Researcher: The site on this carrier domain-containing protein from Pseudomonas mixes exposed hydrophobic side chains with acidic and small polar ones. A binder has to cover the greasy surface while leaving the polar groups either water or a suitable partner. Our candidate is a helical minibinder of 92 residues.

The target sequence is: MVDVVVMKQMIKLEIETVIVAILADKLVVDVDAVTSSARLVEDLGADSLNFLDIALEINCVLGIELPPEGLASIRNVEDLYRVVHQAIAQASV

The starting binder is: SLLEIKVLREIIEALKKAKSKAVDIFEKYVKLARKLGLQRLVIFFVIDKKEAEDKLGEPGITEKEKDQVVDHIISLNERLLKQVEKEEAANN

The predicted pose of the binder on its target:
Amino acid sequence: MVDVVVMKQMIKLEIETVIVAILADKLVVDVDAVTSSARLVEDLGADSLNFLDIALEINCVLGIELPPEGLASIRNVEDLYRVVHQAIAQASV
Amino acid sequence: SLLEIKVLREIIEALKKAKSKAVDIFEKYVKLARKLGLQRLVIFFVIDKKEAEDKLGEPGITEKEKDQVVDHIISLNERLLKQVEKEEAANN
């Protein structure tokens, strides 16, 4: 495959699509509201129970274990993407 | 698990007694949940601790407002406790 970068980008977008679906389902919002800059608490209405449900579902669907301290640092959807991608990369070692 | 129920009941009672001094309670229970391998509770208590630190540390917050923040966090813990109790009842 000539373009490993393009393949990694497609996998990244697939992972982010899964995350958007989980957020929309758990927070009861339209997928269109789940933008990269959307703040989970202020814009999407997340509370601690929502965060727990989201984290557990991500762990289950993606087969990973998100670090709890990383979850505490998340403010917007892009932060969640970053924490998830980092956790996936560490699980591959 | 029954151990999760016990830990949740304990932190709820501790939060009710401590009220505006609750931040130290969360650190204690994060450590306890880690020691006991209760991963769901580690995640939840870490997020509880962050919420408490952010909201209780706001400039100009009154003691009444601090009590309201802690009461909200208590209610979230009580909701999780009910969920875990239902899980245990279904397994037994």

How do they meet?

Modeller: Every structure and binding effect here comes from computation, with no measurement behind it. Binder helix 3 lays R40, V42, I43, F44, V46, I47 and K50 across a surface formed by target S48, L49, F51, L52, P68 and A72. Helix 4 adds L76, R79 and L80 around target D47, L49 and L52. Binder R34 and R79 form salt bridges with target E69 and D47, respectively, while binder Q39 and E51 hydrogen-bond to target E65 and S48. Each step edits the incumbent, the best design so far, and is compared with it.

Researcher: What does R79F+L80V do in helix 4?

Modeller: It is expected to hurt badly. R79 pairs with target D47 and L80 covers target L49 and L52, whereas the variant has no reliable placement. Losing the charge and shortening the leucine could each contribute.

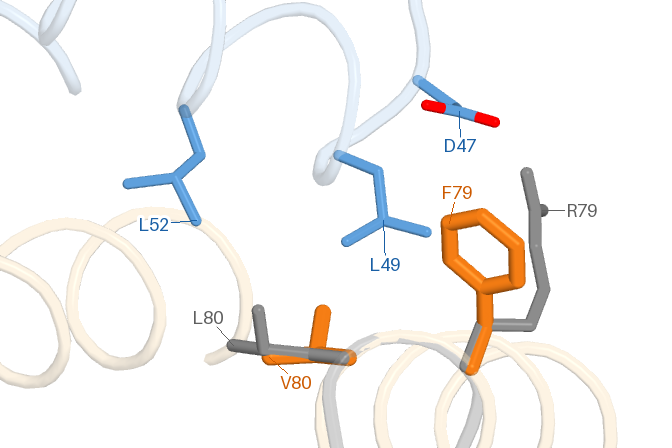
R79F+L80V is overlaid on the earlier pose near target D47, L49 and L52, with old side chains gray, new ones orange and target residues blue. The close-ups each come from a single predicted structure, whose polar contacts are dashed; the text follows the consensus of the predictions, so the two can differ.

Researcher: And I43Q+I47Y, in helix 3?

Modeller: That pair is far inferior by the score. Binder position 43 keeps target P68 but loses L52. The tyrosine retains target S48 and F51 and adds L52 and L71, so wider reach is not enough. A polar amide in a greasy patch, or an oversized ring, may be responsible.

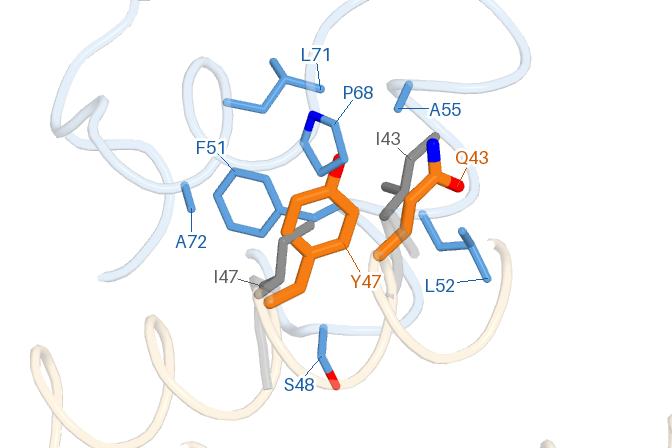
I43Q+I47Y is shown with target S48, F51, L52, P68 and L71.

Researcher: How does L76H fare in helix 4?

Modeller: It is expected to hurt. The leucine rests against target D47. Histidine instead hydrogen-bonds to target S48, and binder E51 loses its bond to that serine. The edit appears to give up packing merely to exchange polar partners.

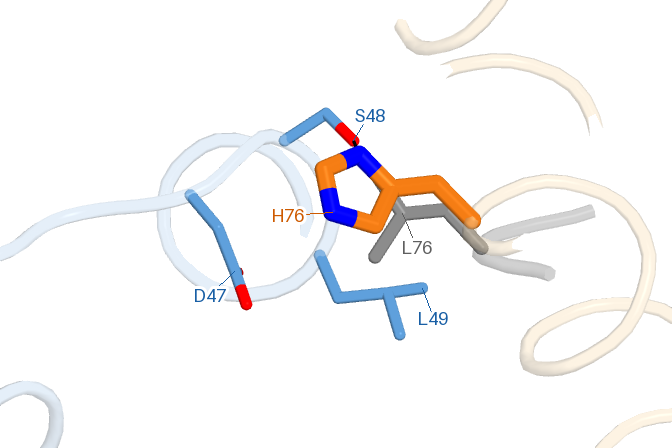
L76H appears beside target D47, S48 and L49.

Researcher: What about I43V+E51P, both in helix 3?

Modeller: The result is inferior by the score. Valine still meets target L52 and P68, but proline drops the hydrogen bond to target S48. Binder D48 settles against that serine, and binder K50 leaves target A72. Proline may distort the helix, though its effect is not isolated.

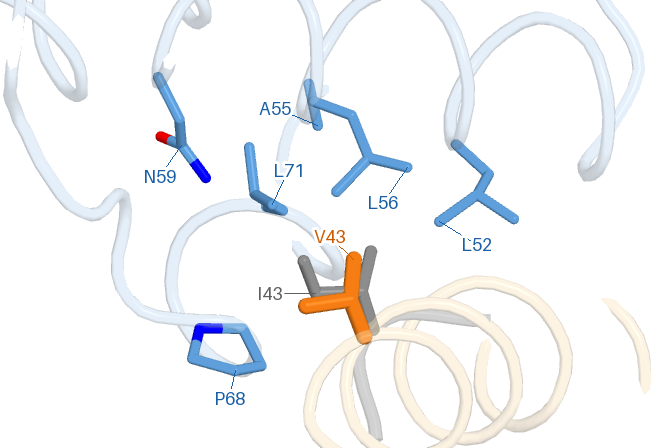
I43V is drawn among target L52, A55, P68 and L71.

Researcher: Suppose helix 3 takes D48Y.

Modeller: Expect it to hurt greatly. Binder D48 only grazes target S48, and with tyrosine the complex cannot be modelled confidently. A position with little contact may still lack room for a ring.

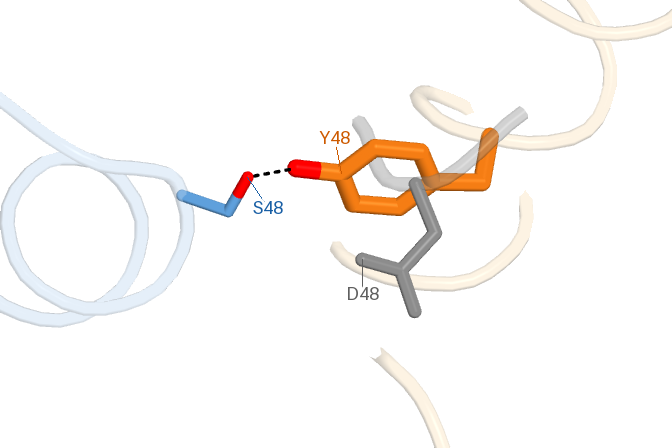
D48Y is shown next to target S48.

Researcher: What happens with I47M+E51N in the same helix?

Modeller: The score is about level, so the incumbent stays. Methionine keeps target S48 and F51 and reaches L71, while binder I43 picks up target A55. Asparagine only brushes target S48, where glutamate makes a hydrogen bond. Either both edits are tolerated or their effects offset.

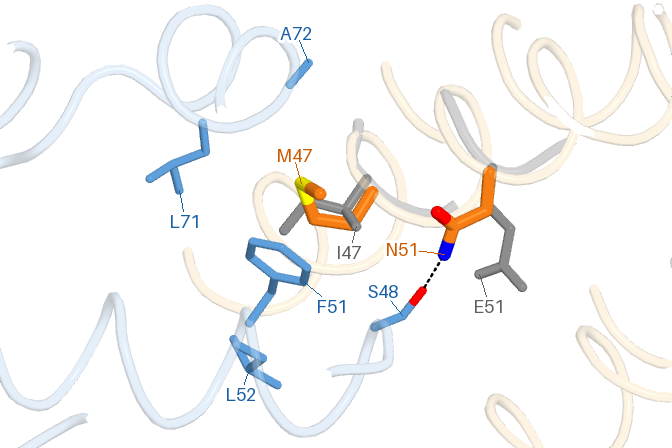
I47M+E51N appears with target S48, F51 and L71.

Researcher: And K50M, also in helix 3?

Modeller: By the score, it is inferior. Both side chains lie against target A72, so the contacts do not explain the difference. Lysine's charged tip may suit the surroundings better.

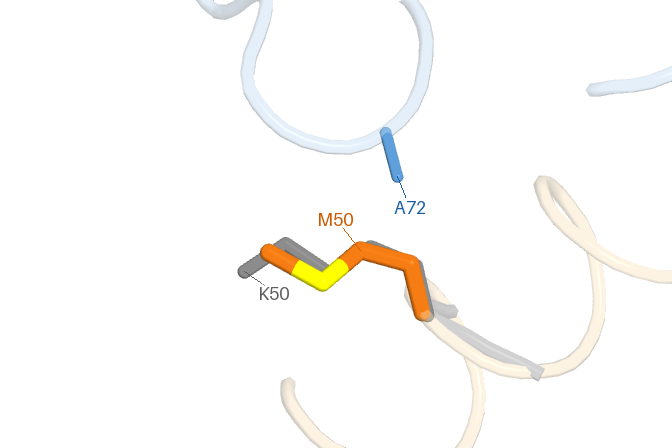
K50M is drawn beside target A72.

Researcher: What does F44Y do in that helix?

Modeller: It is expected to hurt severely. F44 covers target S48, L49 and L52, and the tyrosine variant finds no dependable binding position. The only addition is a hydroxyl, which may crowd the interface or be buried without a partner.

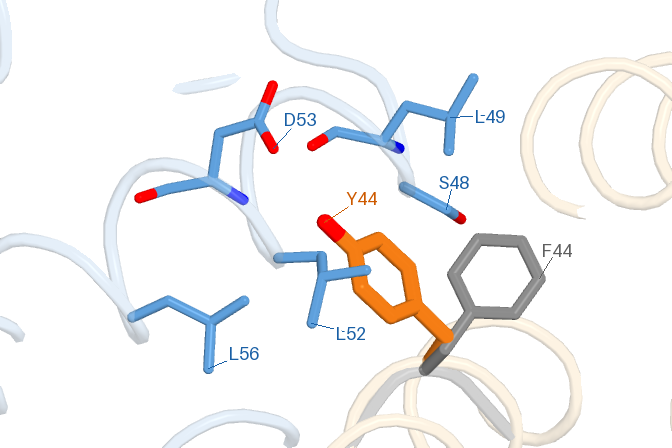
F44Y is overlaid on the earlier pose near target S48, L49 and L52.

Researcher: How about V46I+A89E, in helices 3 and 4?

Modeller: Little change is expected, and neither edit is kept. Isoleucine sits on target P68 just as valine does, while binder position 89 has no lasting target contact in either form. There seems to be room for an extra carbon at 46.

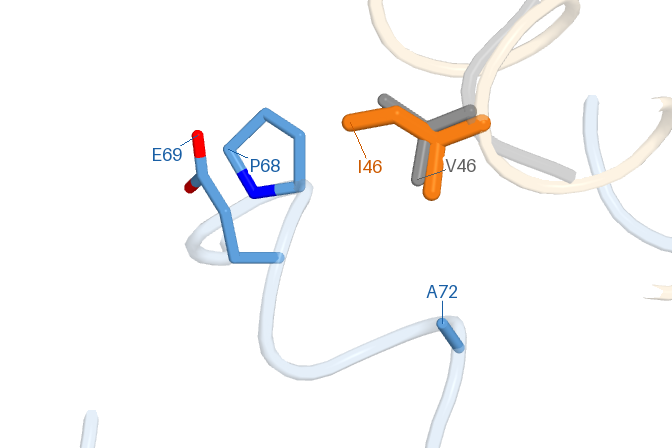
V46I appears with target P68, E69 and A72.

Researcher: What follows from L80A in helix 4?

Modeller: That step is inferior by the score. Leucine covers target L49 and L52, but alanine scarcely reaches L49. Binder E51 also loses its bond to target S48. Binder D54 gains a salt bridge to target R75, although binder K50 now brings a like charge near that arginine. The lost hydrophobic cover probably outweighs the new pairing.

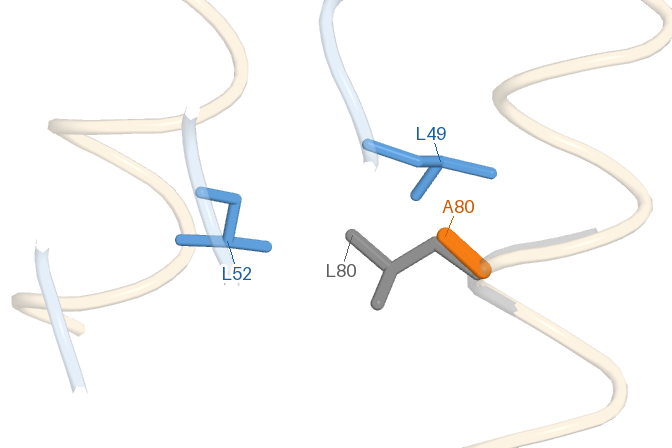
L80A is shown against target L49 and L52.

Researcher: Back in helix 3, what about F44N?

Modeller: It is far inferior by the score. The ring over target S48, L49 and L52 is gone, and no convincing arrangement emerges. Together with F44Y, this suggests that the position needs a well-fitted, fully nonpolar side chain.

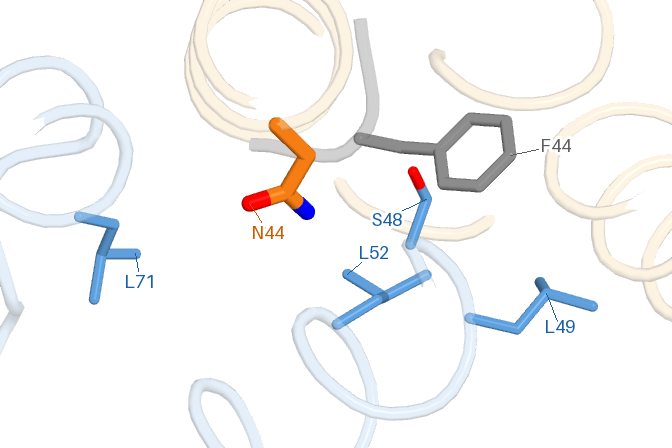
F44N is superimposed on the earlier pose beside target S48, L49, L52 and L71.

Researcher: And V46Y, in the same helix?

Modeller: This edit is expected to hurt a great deal. Valine rests on target P68, while tyrosine leaves the binder's placement uncertain. Since isoleucine appears tolerated, the likely problem is the ring's bulk or its polar tip.

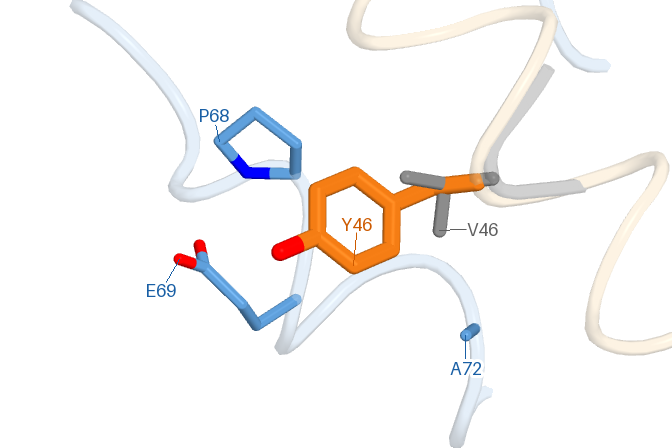
V46Y is drawn near target P68, E69 and A72.

Researcher: What does L80W do in helix 4?

Modeller: The variant is much inferior by the score. Leucine's fit against target L49 and L52 gives way to a complex that cannot be placed with confidence. Alanine seems too small here and tryptophan too large, which points to size and shape as well as hydrophobicity.

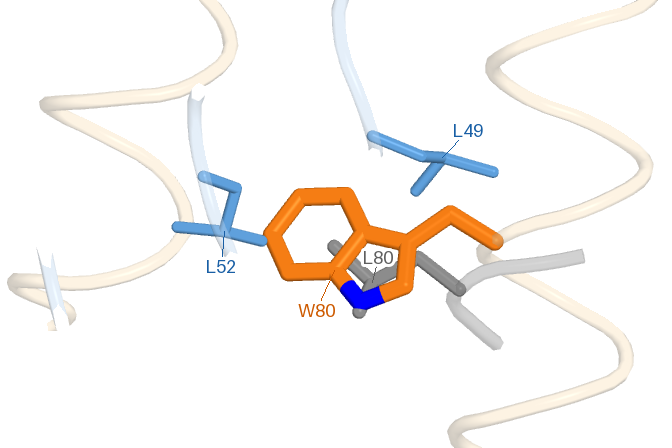
L80W appears beside target L49 and L52.

Researcher: How does D48N fare in helix 3?

Modeller: It is expected to help greatly, and it becomes the incumbent. Asparagine only grazes target S48, as aspartate does. Binder V46 gains contact with target E69, and binder E51 loses its bond to target S48. Those shifts hardly explain so large a gain. Plausibly, removing a negative charge near an acidic target helps, provided the side chain stays small, which tyrosine does not.

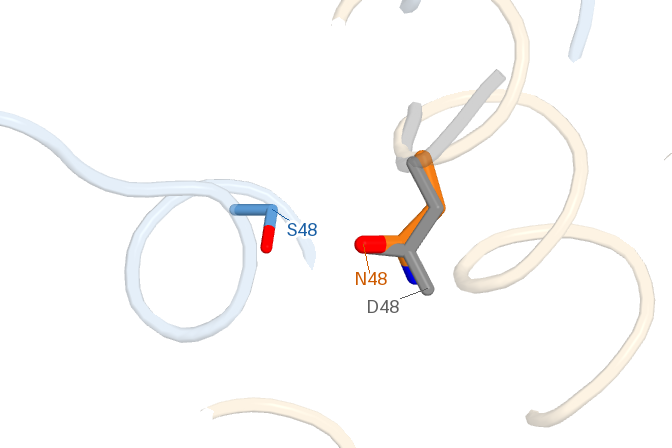
D48N is shown next to target S48.

Researcher: With N48 carried forward, what about R34N+I43V, in helices 2 and 3?

Modeller: Together they are expected to hurt badly. Asparagine loses the salt bridge to target E69, while valine keeps target L52 and P68 and adds L71. Binder K50 approaches the like-charged target R75, and binder E51 regains its bond to target S48. The missing bridge is a reasonable suspect, but I43V also belongs to an earlier inferior pair and may share the blame.

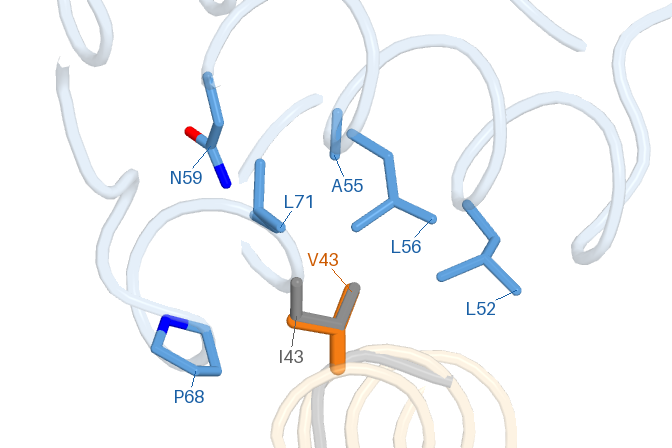
I43V appears among target L52, P68 and L71.

Researcher: And L3E+H72K, in helices 1 and 4?

Modeller: That pair is superior by the score, and both edits join the incumbent. Neither position holds a contact with the target before or after, though binder L76 regains its packing against target D47. Charged residues may suit the binder's exposed surface or steady its helices, but direct contacts offer no explanation, and neither edit can be credited alone.

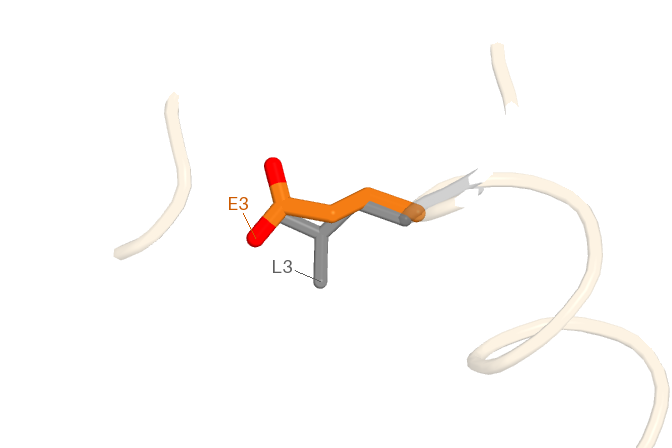
L3E is shown with no target residue close enough to draw.

Researcher: What comes of E51T+R79L, in helices 3 and 4?

Modeller: It is roughly even by the score, so the incumbent stands. Threonine gives up a faint touch on target S48. Leucine keeps target L49 but loses the salt bridge to D47, and binder V46 slips off target E69. That bridge therefore seems dispensable in this combination, perhaps because leucine preserves the nonpolar contact.

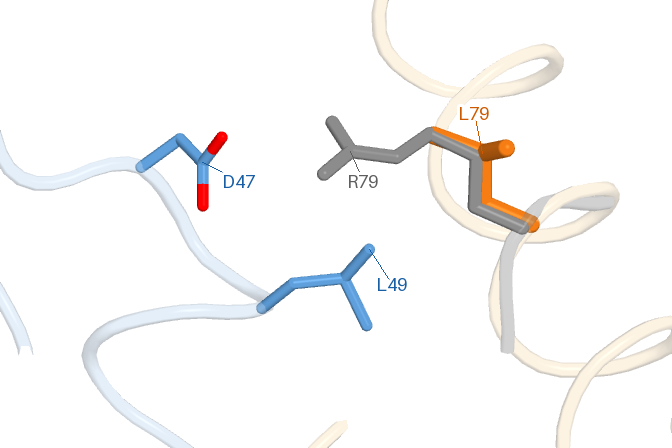
R79L is drawn with target D47 and L49.

Researcher: What about I43P in helix 3?

Modeller: It is expected to hurt severely. Isoleucine spans target L52 and P68, and the proline variant has no trustworthy docked position. Proline lacks the backbone hydrogen-bond donor that a helix uses, so it probably disturbs the main binding helix as well as the local packing.

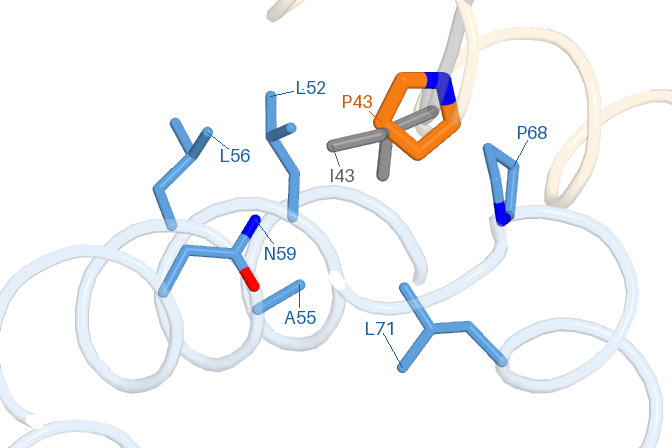
I43P is overlaid on the earlier pose near target L52, A55, P68 and L71.

Researcher: And R40L+L76F, in helices 3 and 4?

Modeller: By the score, that step is far inferior. In the incumbent, R40 lies along target L52 and L56, but leucine reaches only L56. Phenylalanine keeps position 76 against target D47 and L49, while binder R79 loses its bridge to D47. Since that bridge can go without an evident cost in E51T+R79L, reduced cover of target L52 or crowding by the ring may matter more.

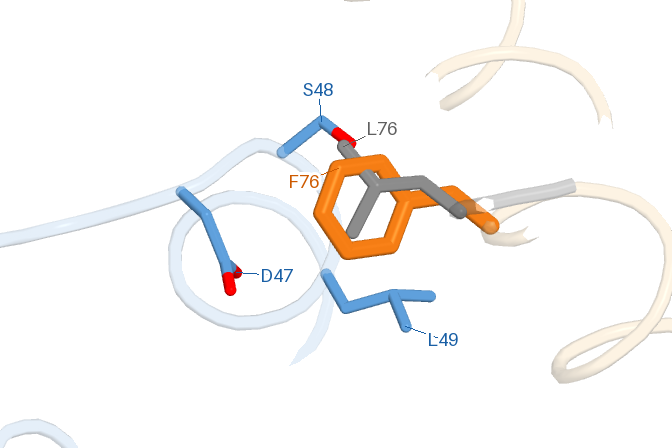
L76F appears beside target D47, S48 and L49.

Researcher: Which design comes out best overall?

Modeller: The one carrying L3E+D48N+H72K, which is far superior to the start by the score.

Its sequence is: SLEEIKVLREIIEALKKAKSKAVDIFEKYVKLARKLGLQRLVIFFVINKKEAEDKLGEPGITEKEKDQVVDKIISLNERLLKQVEKEEAANN

Its interface is modelled with confidence. Binder N48 now hydrogen-bonds to target S48, although that bond is absent when the edit first appears. The starting hydrogen bonds from binder Q39 and E51 no longer feature.

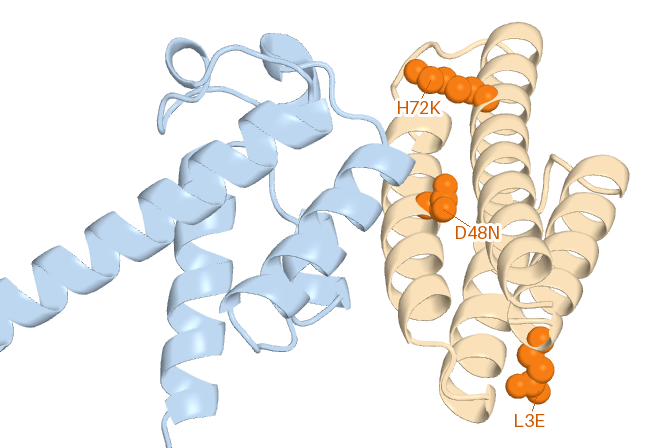
The final complex has the target in pale blue and the binder in pale orange, with the side chains from L3E+D48N+H72K as orange spheres.

Researcher: So what does this target want from a binder?

Modeller: The predictions favor closely fitted nonpolar cover over target L49, F51, L52 and P68. On the binder, that means phenylalanine at 44, leucine at 80 and a compact branched residue, valine or isoleucine, at 46. Isoleucine remains the supported choice at 43 and 47, with methionine apparently tolerated at 47, though much of that evidence comes from paired edits.

Around this core, they favor small, neutral asparagine at binder position 48, beside target S48, along with lysine at 50 and leucine at 76. Keeping binder R34 for target E69 and binder R40 for target L52 and L56 is prudent, although neither is tested alone. Binder position 79 appears to accept arginine or leucine against target L49, and binder E3 and K72 are favored together, away from the interface.

They disfavor tyrosine at binder positions 46 and 48, polar groups at 44, a much smaller or larger residue at 80, and proline in the binding helix. An added hydrogen bond or salt bridge is not expected to be enough when it comes at the cost of well-fitted hydrophobic packing.